# Designing a nanobody against a bacterial carrier domain-containing protein

The target is a carrier domain-containing protein from bacteria.

Target sequence: MKHEQLVREFFARNAASSLPEGQDGLDVYYLDAGLIDSFGIVTMISDFESALGITFTAEDMQSYEFQTVGGLIGILDRLAASSAA

Starting nanobody, numbered sequentially along the chain: QVKLEESGGGLVQAGGSLRLSCAASERLDSYYFNAWFRQAPGAEREFVAVINDSPGETYYADSVKGRFTISRDNAKVTVYLQMNNLKREDTAVYFCAVFKERYVGGRIIVARYWGQGTQVTVSS

Folding the sequences together gives this model.
Amino acid sequence: MKHEQLVREFFARNAASSLPEGQDGLDVYYLDAGLIDSFGIVTMISDFESALGITFTAEDMQSYEFQTVGGLIGILDRLAASSAA
Amino acid sequence: QVKLEESGGGLVQAGGSLRLSCAASERLDSYYFNAWFRQAPGAEREFVAVINDSPGETYYADSVKGRFTISRDNAKVTVYLQMNNLKREDTAVYFCAVFKERYVGGRIIVARYWGQGTQVTVSS
């Protein structure tokens, strides 16, 4: 996972509580857990799109993967790889 | 499904000002966030500004802080972007966007809807 550190740093700066280390942190549903609120999701999307020069699709944002820390990292890895090609 | 229509774009000299407007097809009075994005030729769309419906919290891209102001009217159907001290690098198509909470499969998600865009061109 190429973007795990980027995502963990975002949550370290912006979340109401810290993520667990390791796989337990990757399985967190960050909106349901209250780590960030819906406005925080908007700023998160804006920050990652700007930092990586990508655009989340509507399908990505509605996906099951988008709801967890690990799934989000996977989406970022896929979108960044497509953009660099 | 929300329909968004931007207006107010045009040609302006560097140092000048423009005010963009975005009209929503329906009242946006439940957990929604109005935003502006822009796209320069050959680039991806980039974030400009967002405003929270309640309590009206705002967030800006670093490149526009202090120069641009996002706001909305009391009826919550029109969003504005006041752009001051415009620079050549501000030339882009400006898109209104809305982020809205949706309830899907027992979870809350955030969906994004786009307007059609309005051209802003800043000349020397």

All structures and outcomes here are computed by a structural model, so they are plausible but untested by experiment.

## Side chains in CDR3 and CDR1

Q: What does R107L, in the binder's CDR3, do to the complex?

A: It is predicted to be very harmful, and the starting design remains the incumbent. Arg107 touches the target's Tyr29, forms a salt bridge with its Asp32 and hydrogen-bonds to its Gln67. Leucine can make neither polar bond, which may explain the result, but the model cannot place this variant reliably, so its contacts are unknown.

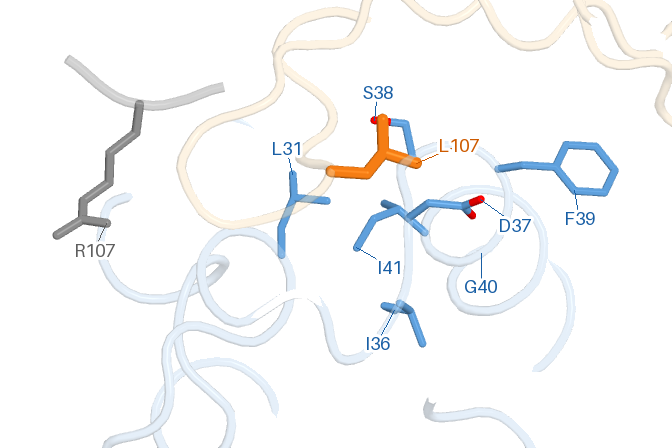
R107L laid onto the earlier pose near target Leu31, Ile36 and Ser38, with the old side chain gray, the new one orange and target residues blue. Only one of the repeated predictions is pictured each time, with dashes for its possible hydrogen bonds; the text counts only contacts that most of the models share.

Q: How does F33G, in CDR1, compare?

A: It comes out far behind in the prediction. The binder's Phe33 covers Ser38, Phe39 and Val42 on a target helix, whereas glycine keeps no stable contact. The pose shifts, and the binder's Val110 leaves target Ser38. Removing the ring probably leaves a gap over this largely hydrophobic patch.

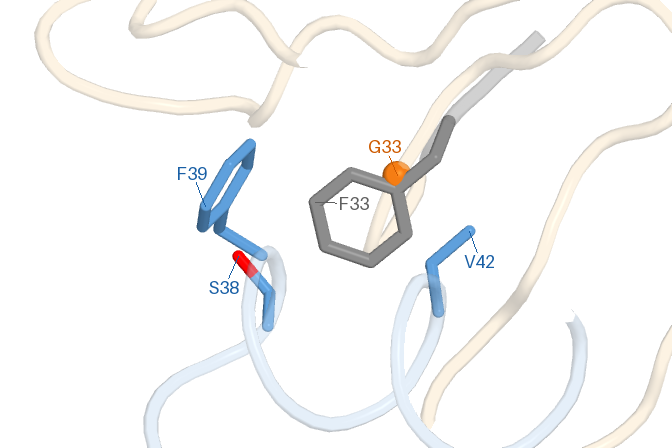
F33G with target Ser38, Phe39 and Val42.

## Along the CDR3 loop

Q: What follows from A111Y?

A: The mutation is predicted to be helpful, and this variant becomes the incumbent. Ala111 only grazes target Met61, while tyrosine rests against target Gln62. The binder's Tyr59 gains target Phe39, and its Ile108 forms a backbone hydrogen bond to target Gln67.

The binder's Arg107 now touches target Tyr64, giving up target Tyr29 and both its polar bonds. The salt bridge is therefore dispensable, at least with Tyr111 present.

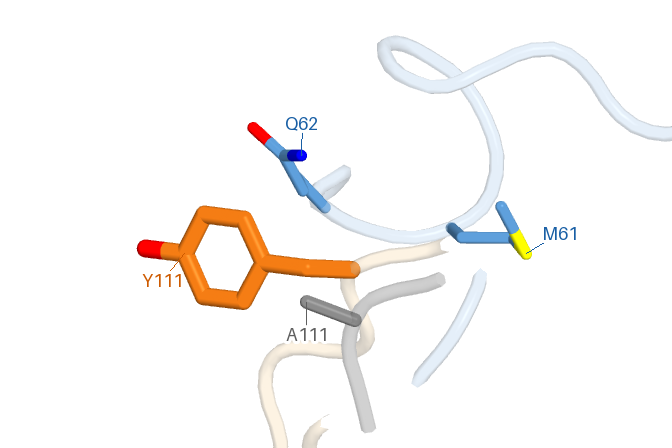
A111Y with target Met61 and Gln62.

Q: What happens when Y111F removes the hydroxyl?

A: The change is predicted to be harmless but brings no gain, so Tyr111 stays. Phenylalanine makes only marginal contact with target Gln62, yet does about as well. This suggests that the ring's bulk matters more than the hydroxyl.

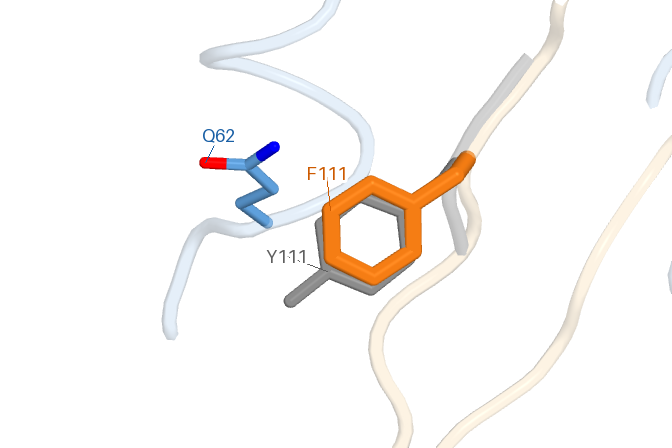
Y111F with target Gln62.

Q: How does I108Y fare?

A: It comes out level in the prediction, and Ile108 is retained. Both residues lie against target Leu31 and hydrogen-bond through their backbone to target Gln67. Tyrosine also reaches target Ile41, but that extra contact brings no evident benefit.

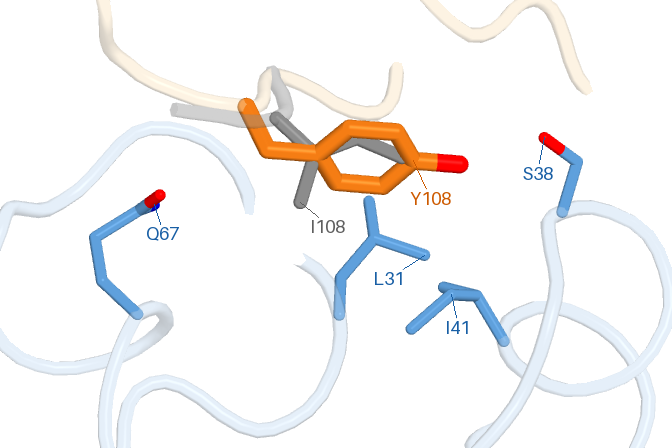
I108Y with target Leu31, Ile41 and Gln67.

Q: What is the effect of R107N?

A: It is predicted to stabilize the complex, and Asn107 joins Tyr111 in the new incumbent. Arginine lies against target Tyr64 and Gln67; asparagine keeps only Gln67, while the binder's neighboring Ile108 gains target Phe66. With the salt bridge already gone, a shorter polar side chain may let the loop settle closer.

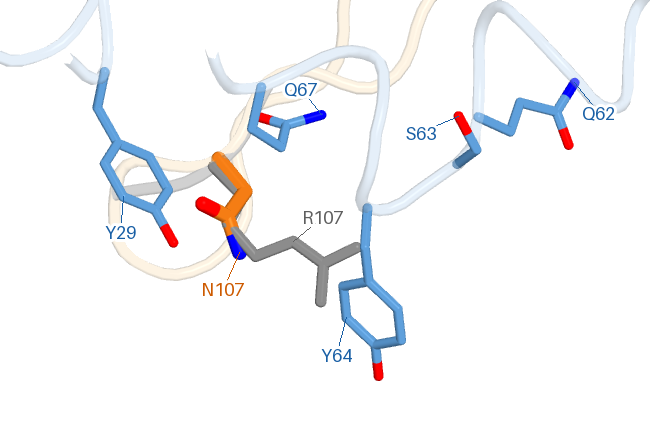
R107N with target Tyr29, Tyr64 and Gln67.

Q: How do Y103F and I109Q perform together?

A: The pair comes out ahead in the prediction, and both mutations are carried forward. Phe103 touches target Leu31 as tyrosine does, and Gln109 touches target Gln62 as isoleucine does. The binder's Tyr31 gains target Ser38, and its Val110 adds a backbone hydrogen bond to target Gln62.

A nonpolar ring beside leucine and an amide beside glutamine are both sensible matches, but neither mutation is tested alone, so the credit cannot be divided.

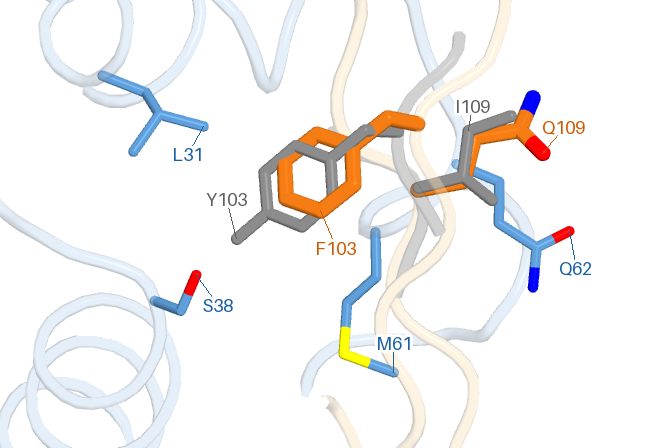
Y103F and I109Q with target Leu31, Ser38, Met61 and Gln62.

Q: What does N107V do?

A: It is predicted to destabilize the complex severely, so Asn107 stays. Valine still touches target Gln67, but the binder's Ile108 loses target Phe66. That small change hardly explains so large a drop. Since leucine also does badly here, the position may need polarity, and valine's branching could additionally strain the loop.

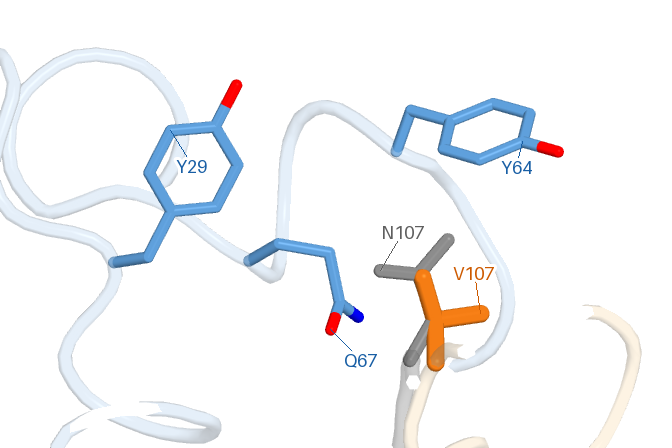
N107V with target Tyr29, Tyr64 and Gln67.

## Around the target's Leu31, Phe39 and Val42

Q: What comes of combining F33H in CDR1 with V50F in CDR2?

A: This variant falls behind in the prediction and is set aside. His33 hydrogen-bonds to target Ser38 but gives up the target's Phe39 and Val42. Phe50 touches all three, where valine touches only the latter two.

The surroundings rearrange. The binder's Phe47 moves from target Ser46 to target Phe39, its Phe37 takes over Ser46, and its Tyr31 and Asn52 lose their contacts. Either the polar histidine or the bulky new ring could be responsible.

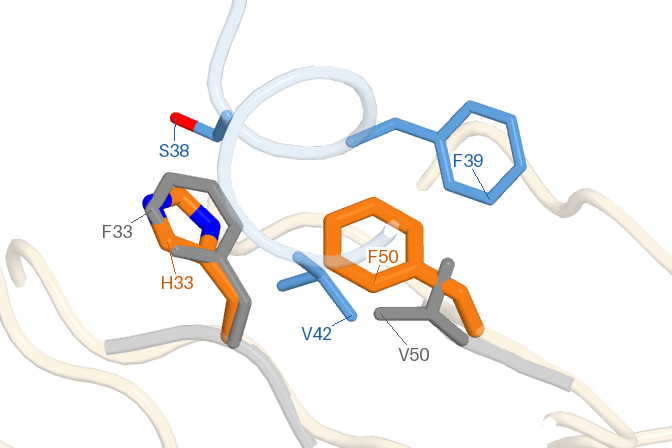
F33H and V50F with target Ser38, Phe39 and Val42, the old binder laid onto the new pose.

Q: How does F103M, in CDR3, turn out?

A: The mutation is predicted to be harmful, and Phe103 is kept. The ring sits against target Leu31, whereas methionine finds no lasting contact. Despite a few gains elsewhere, the binder's Tyr31 loses target Ser38, its Ile108 loses target Phe66, and its Val110 loses the hydrogen bond to target Gln62. A rigid ring may support the loop better than a flexible chain.

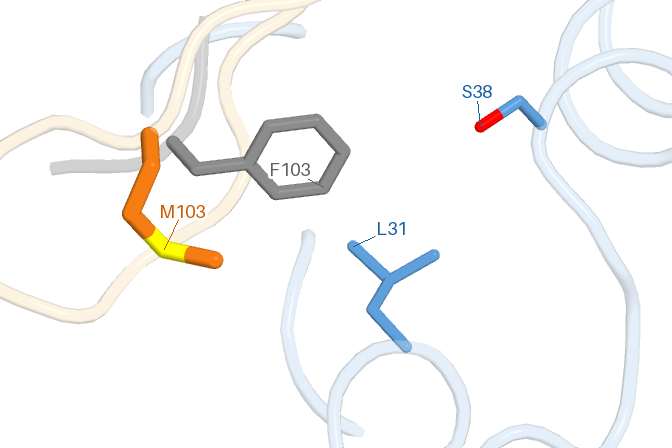
F103M with target Leu31 and Ser38.

Q: What about I108V, also in CDR3?

A: It is predicted to be harmless, with no advantage over the incumbent, which keeps Ile108. Valine preserves the contacts with target Leu31 and Phe66 and the backbone hydrogen bond to target Gln67, and adds target Ile41. Together with the tyrosine variant, this suggests that side-chain size matters little here while the backbone bond survives.

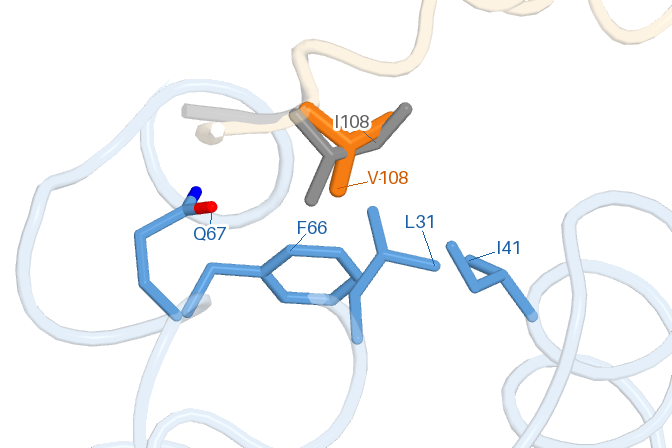
I108V with target Leu31, Ile41, Phe66 and Gln67.

## CDR2 and the loops beside it

Q: What is the result of pairing Y59I in CDR2 with V110M in CDR3?

A: The pair is predicted to destabilize the complex, and neither mutation is adopted. Ile59 keeps the target's Phe39 and Thr43 but loses tyrosine's contact and hydrogen bond with its Asp47.

Met110 retains target Met61, including their backbone-to-backbone hydrogen bond. However, it trades the target's Ile45 and Phe66 for Ile41 and Val42, and loses the backbone bond to target Gln62. Each mutation sacrifices a hydrogen bond, so either could account for the decline.

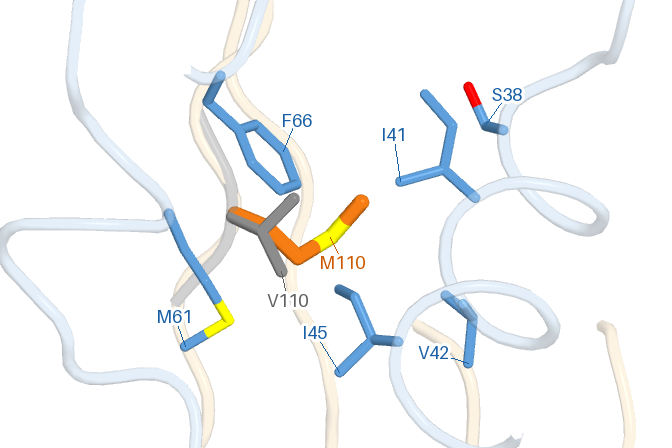
V110M with target Ile41, Val42, Ile45, Met61 and Phe66.

Q: How does Y59A do on its own?

A: The prediction puts it far behind the incumbent. Alanine has no consistent contact, forfeiting tyrosine's hold on target Phe39, Thr43 and Asp47. The effect spreads to CDR3, where the binder's Phe103 leaves target Leu31 and its Ile108 leaves target Phe66. Although new contacts appear, including two from the framework, Tyr59 seems to help position the whole binder.

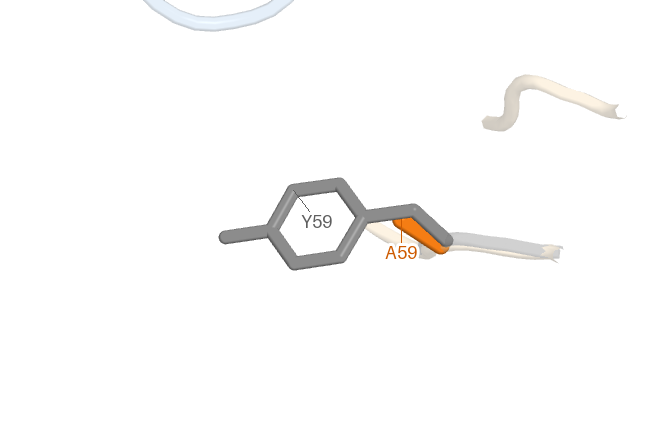
Y59A, the old binder laid onto the new pose, with no target residue near enough to draw.

Q: Back in CDR3, what does N107Q change?

A: It is predicted to be harmful, though less so than valine, and Asn107 remains. Glutamine touches target Gln67 just as asparagine does, but the binder's Tyr31, Phe103 and Ile108 lose target Ser38, Leu31 and Phe66, respectively. The amide is the same, so the extra methylene probably disturbs the loop's fit. Both length and polarity appear to count.

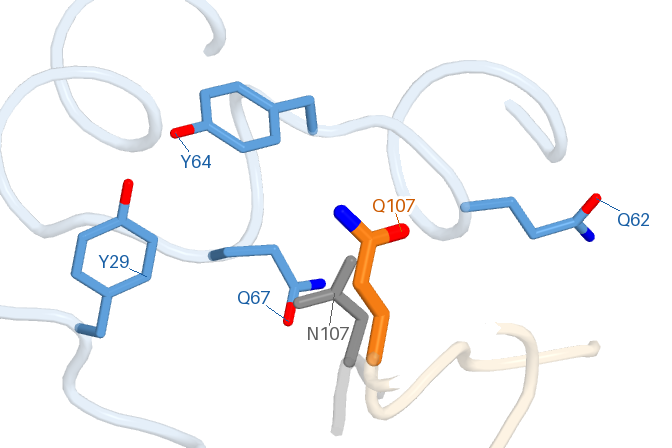
N107Q with target Tyr29, Gln62, Tyr64 and Gln67.

Q: Where does F33L, in CDR1, leave the design?

A: It comes out behind in the prediction, so Phe33 stays. Leucine reaches the same target residues, Ser38, Phe39 and Val42, but its neighbors shift: the binder's Val50 loses target Val42, its Tyr31 loses target Ser38, and its Phe47 moves from target Ser46 to Val42. Considering glycine and histidine too, a broad, nonpolar ring seems to fit this patch best.

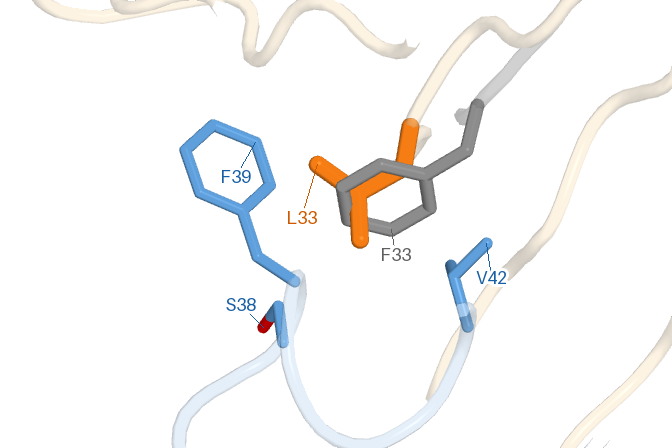
F33L with target Ser38, Phe39 and Val42.

Q: What does Y59K do in CDR2?

A: This mutation is predicted to be very harmful and is discarded. Lysine might in principle pair with target Asp47, but in the model it touches only target Phe39. The binder's Phe33 also loses target Val42, and its Phe103 loses target Leu31. As with alanine and isoleucine, the Asp47 hydrogen bond disappears, suggesting that tyrosine's ring holds its hydroxyl at the reach this site needs.

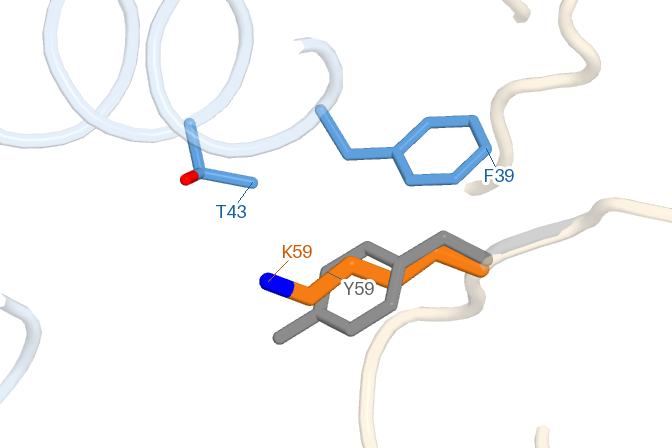
Y59K with target Phe39 and Thr43, the old binder laid onto the new pose.

Q: How does V50A, in the same loop, compare?

A: It is predicted to destabilize the complex greatly, and Val50 is retained. Valine touches target Phe39 and Val42, while alanine keeps only Phe39. The binder's Phe47 moves from target Ser46 to Phe39, and its Asn52 and Tyr31 lose their contacts. The two missing methyl groups probably leave a cavity in the interface.

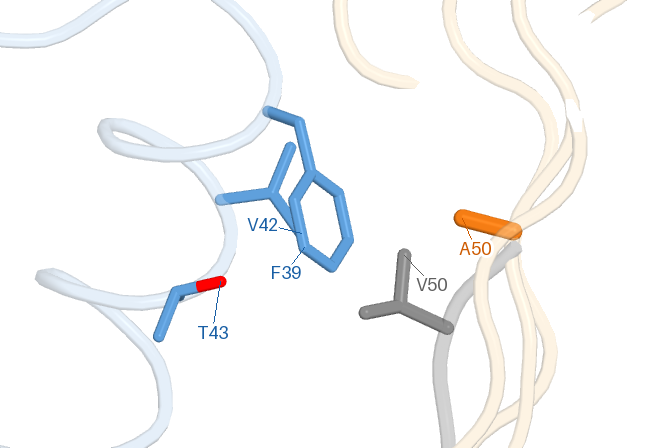
V50A with target Phe39, Val42 and Thr43.

## What the target asks of a binder

The best design carries Y103F, R107N, I109Q and A111Y, all in CDR3. It comes out far ahead of the start in the prediction, with a confidently modelled interface.

Its sequence: QVKLEESGGGLVQAGGSLRLSCAASERLDSYYFNAWFRQAPGAEREFVAVINDSPGETYYADSVKGRFTISRDNAKVTVYLQMNNLKREDTAVYFCAVFKERFVGGNIQVYRYWGQGTQVTVSS

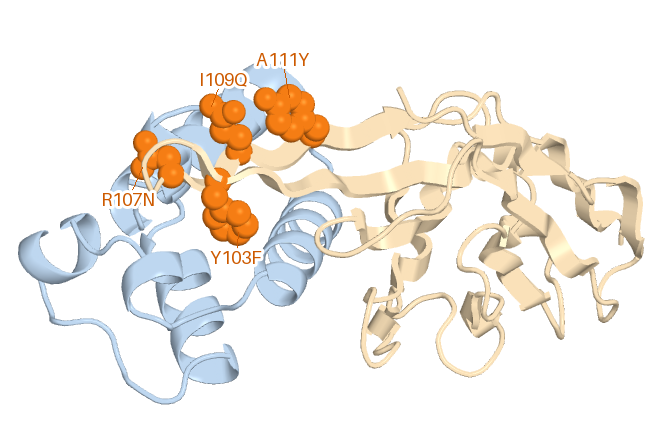
The whole final complex, with the target pale blue, the binder pale orange and the side chains that differ from the start as orange spheres.

Over the target's Phe39 and Val42, the predictions favor close hydrophobic packing from the binder's Phe33 and Val50. Beside them, they favor Tyr59, which spans the target's Phe39 and Thr43 and hydrogen-bonds to its Asp47.

In CDR3, they favor an aromatic ring at 103 against target Leu31, a short polar asparagine at 107 beside target Gln67, and tyrosine or phenylalanine at 111 near target Gln62. Position 108 accepts isoleucine, valine or tyrosine, each keeping the backbone bond to target Gln67. Gln109 and Val110 are reasonable to keep, though neither position is varied alone. The binder's Glu101 hydrogen bond to target Ser38 and its Arg112 salt bridge to target Glu49 appear in both the starting and best designs, but their importance is untested.

The predictions argue against shrinking binder positions 33, 50 or 59, putting lysine at 59 or methionine at 103, and making 107 hydrophobic or longer than asparagine. They reward a close overall fit more than the mere presence of a contact, since several weaker variants touch the same target residues as the side chains they replace.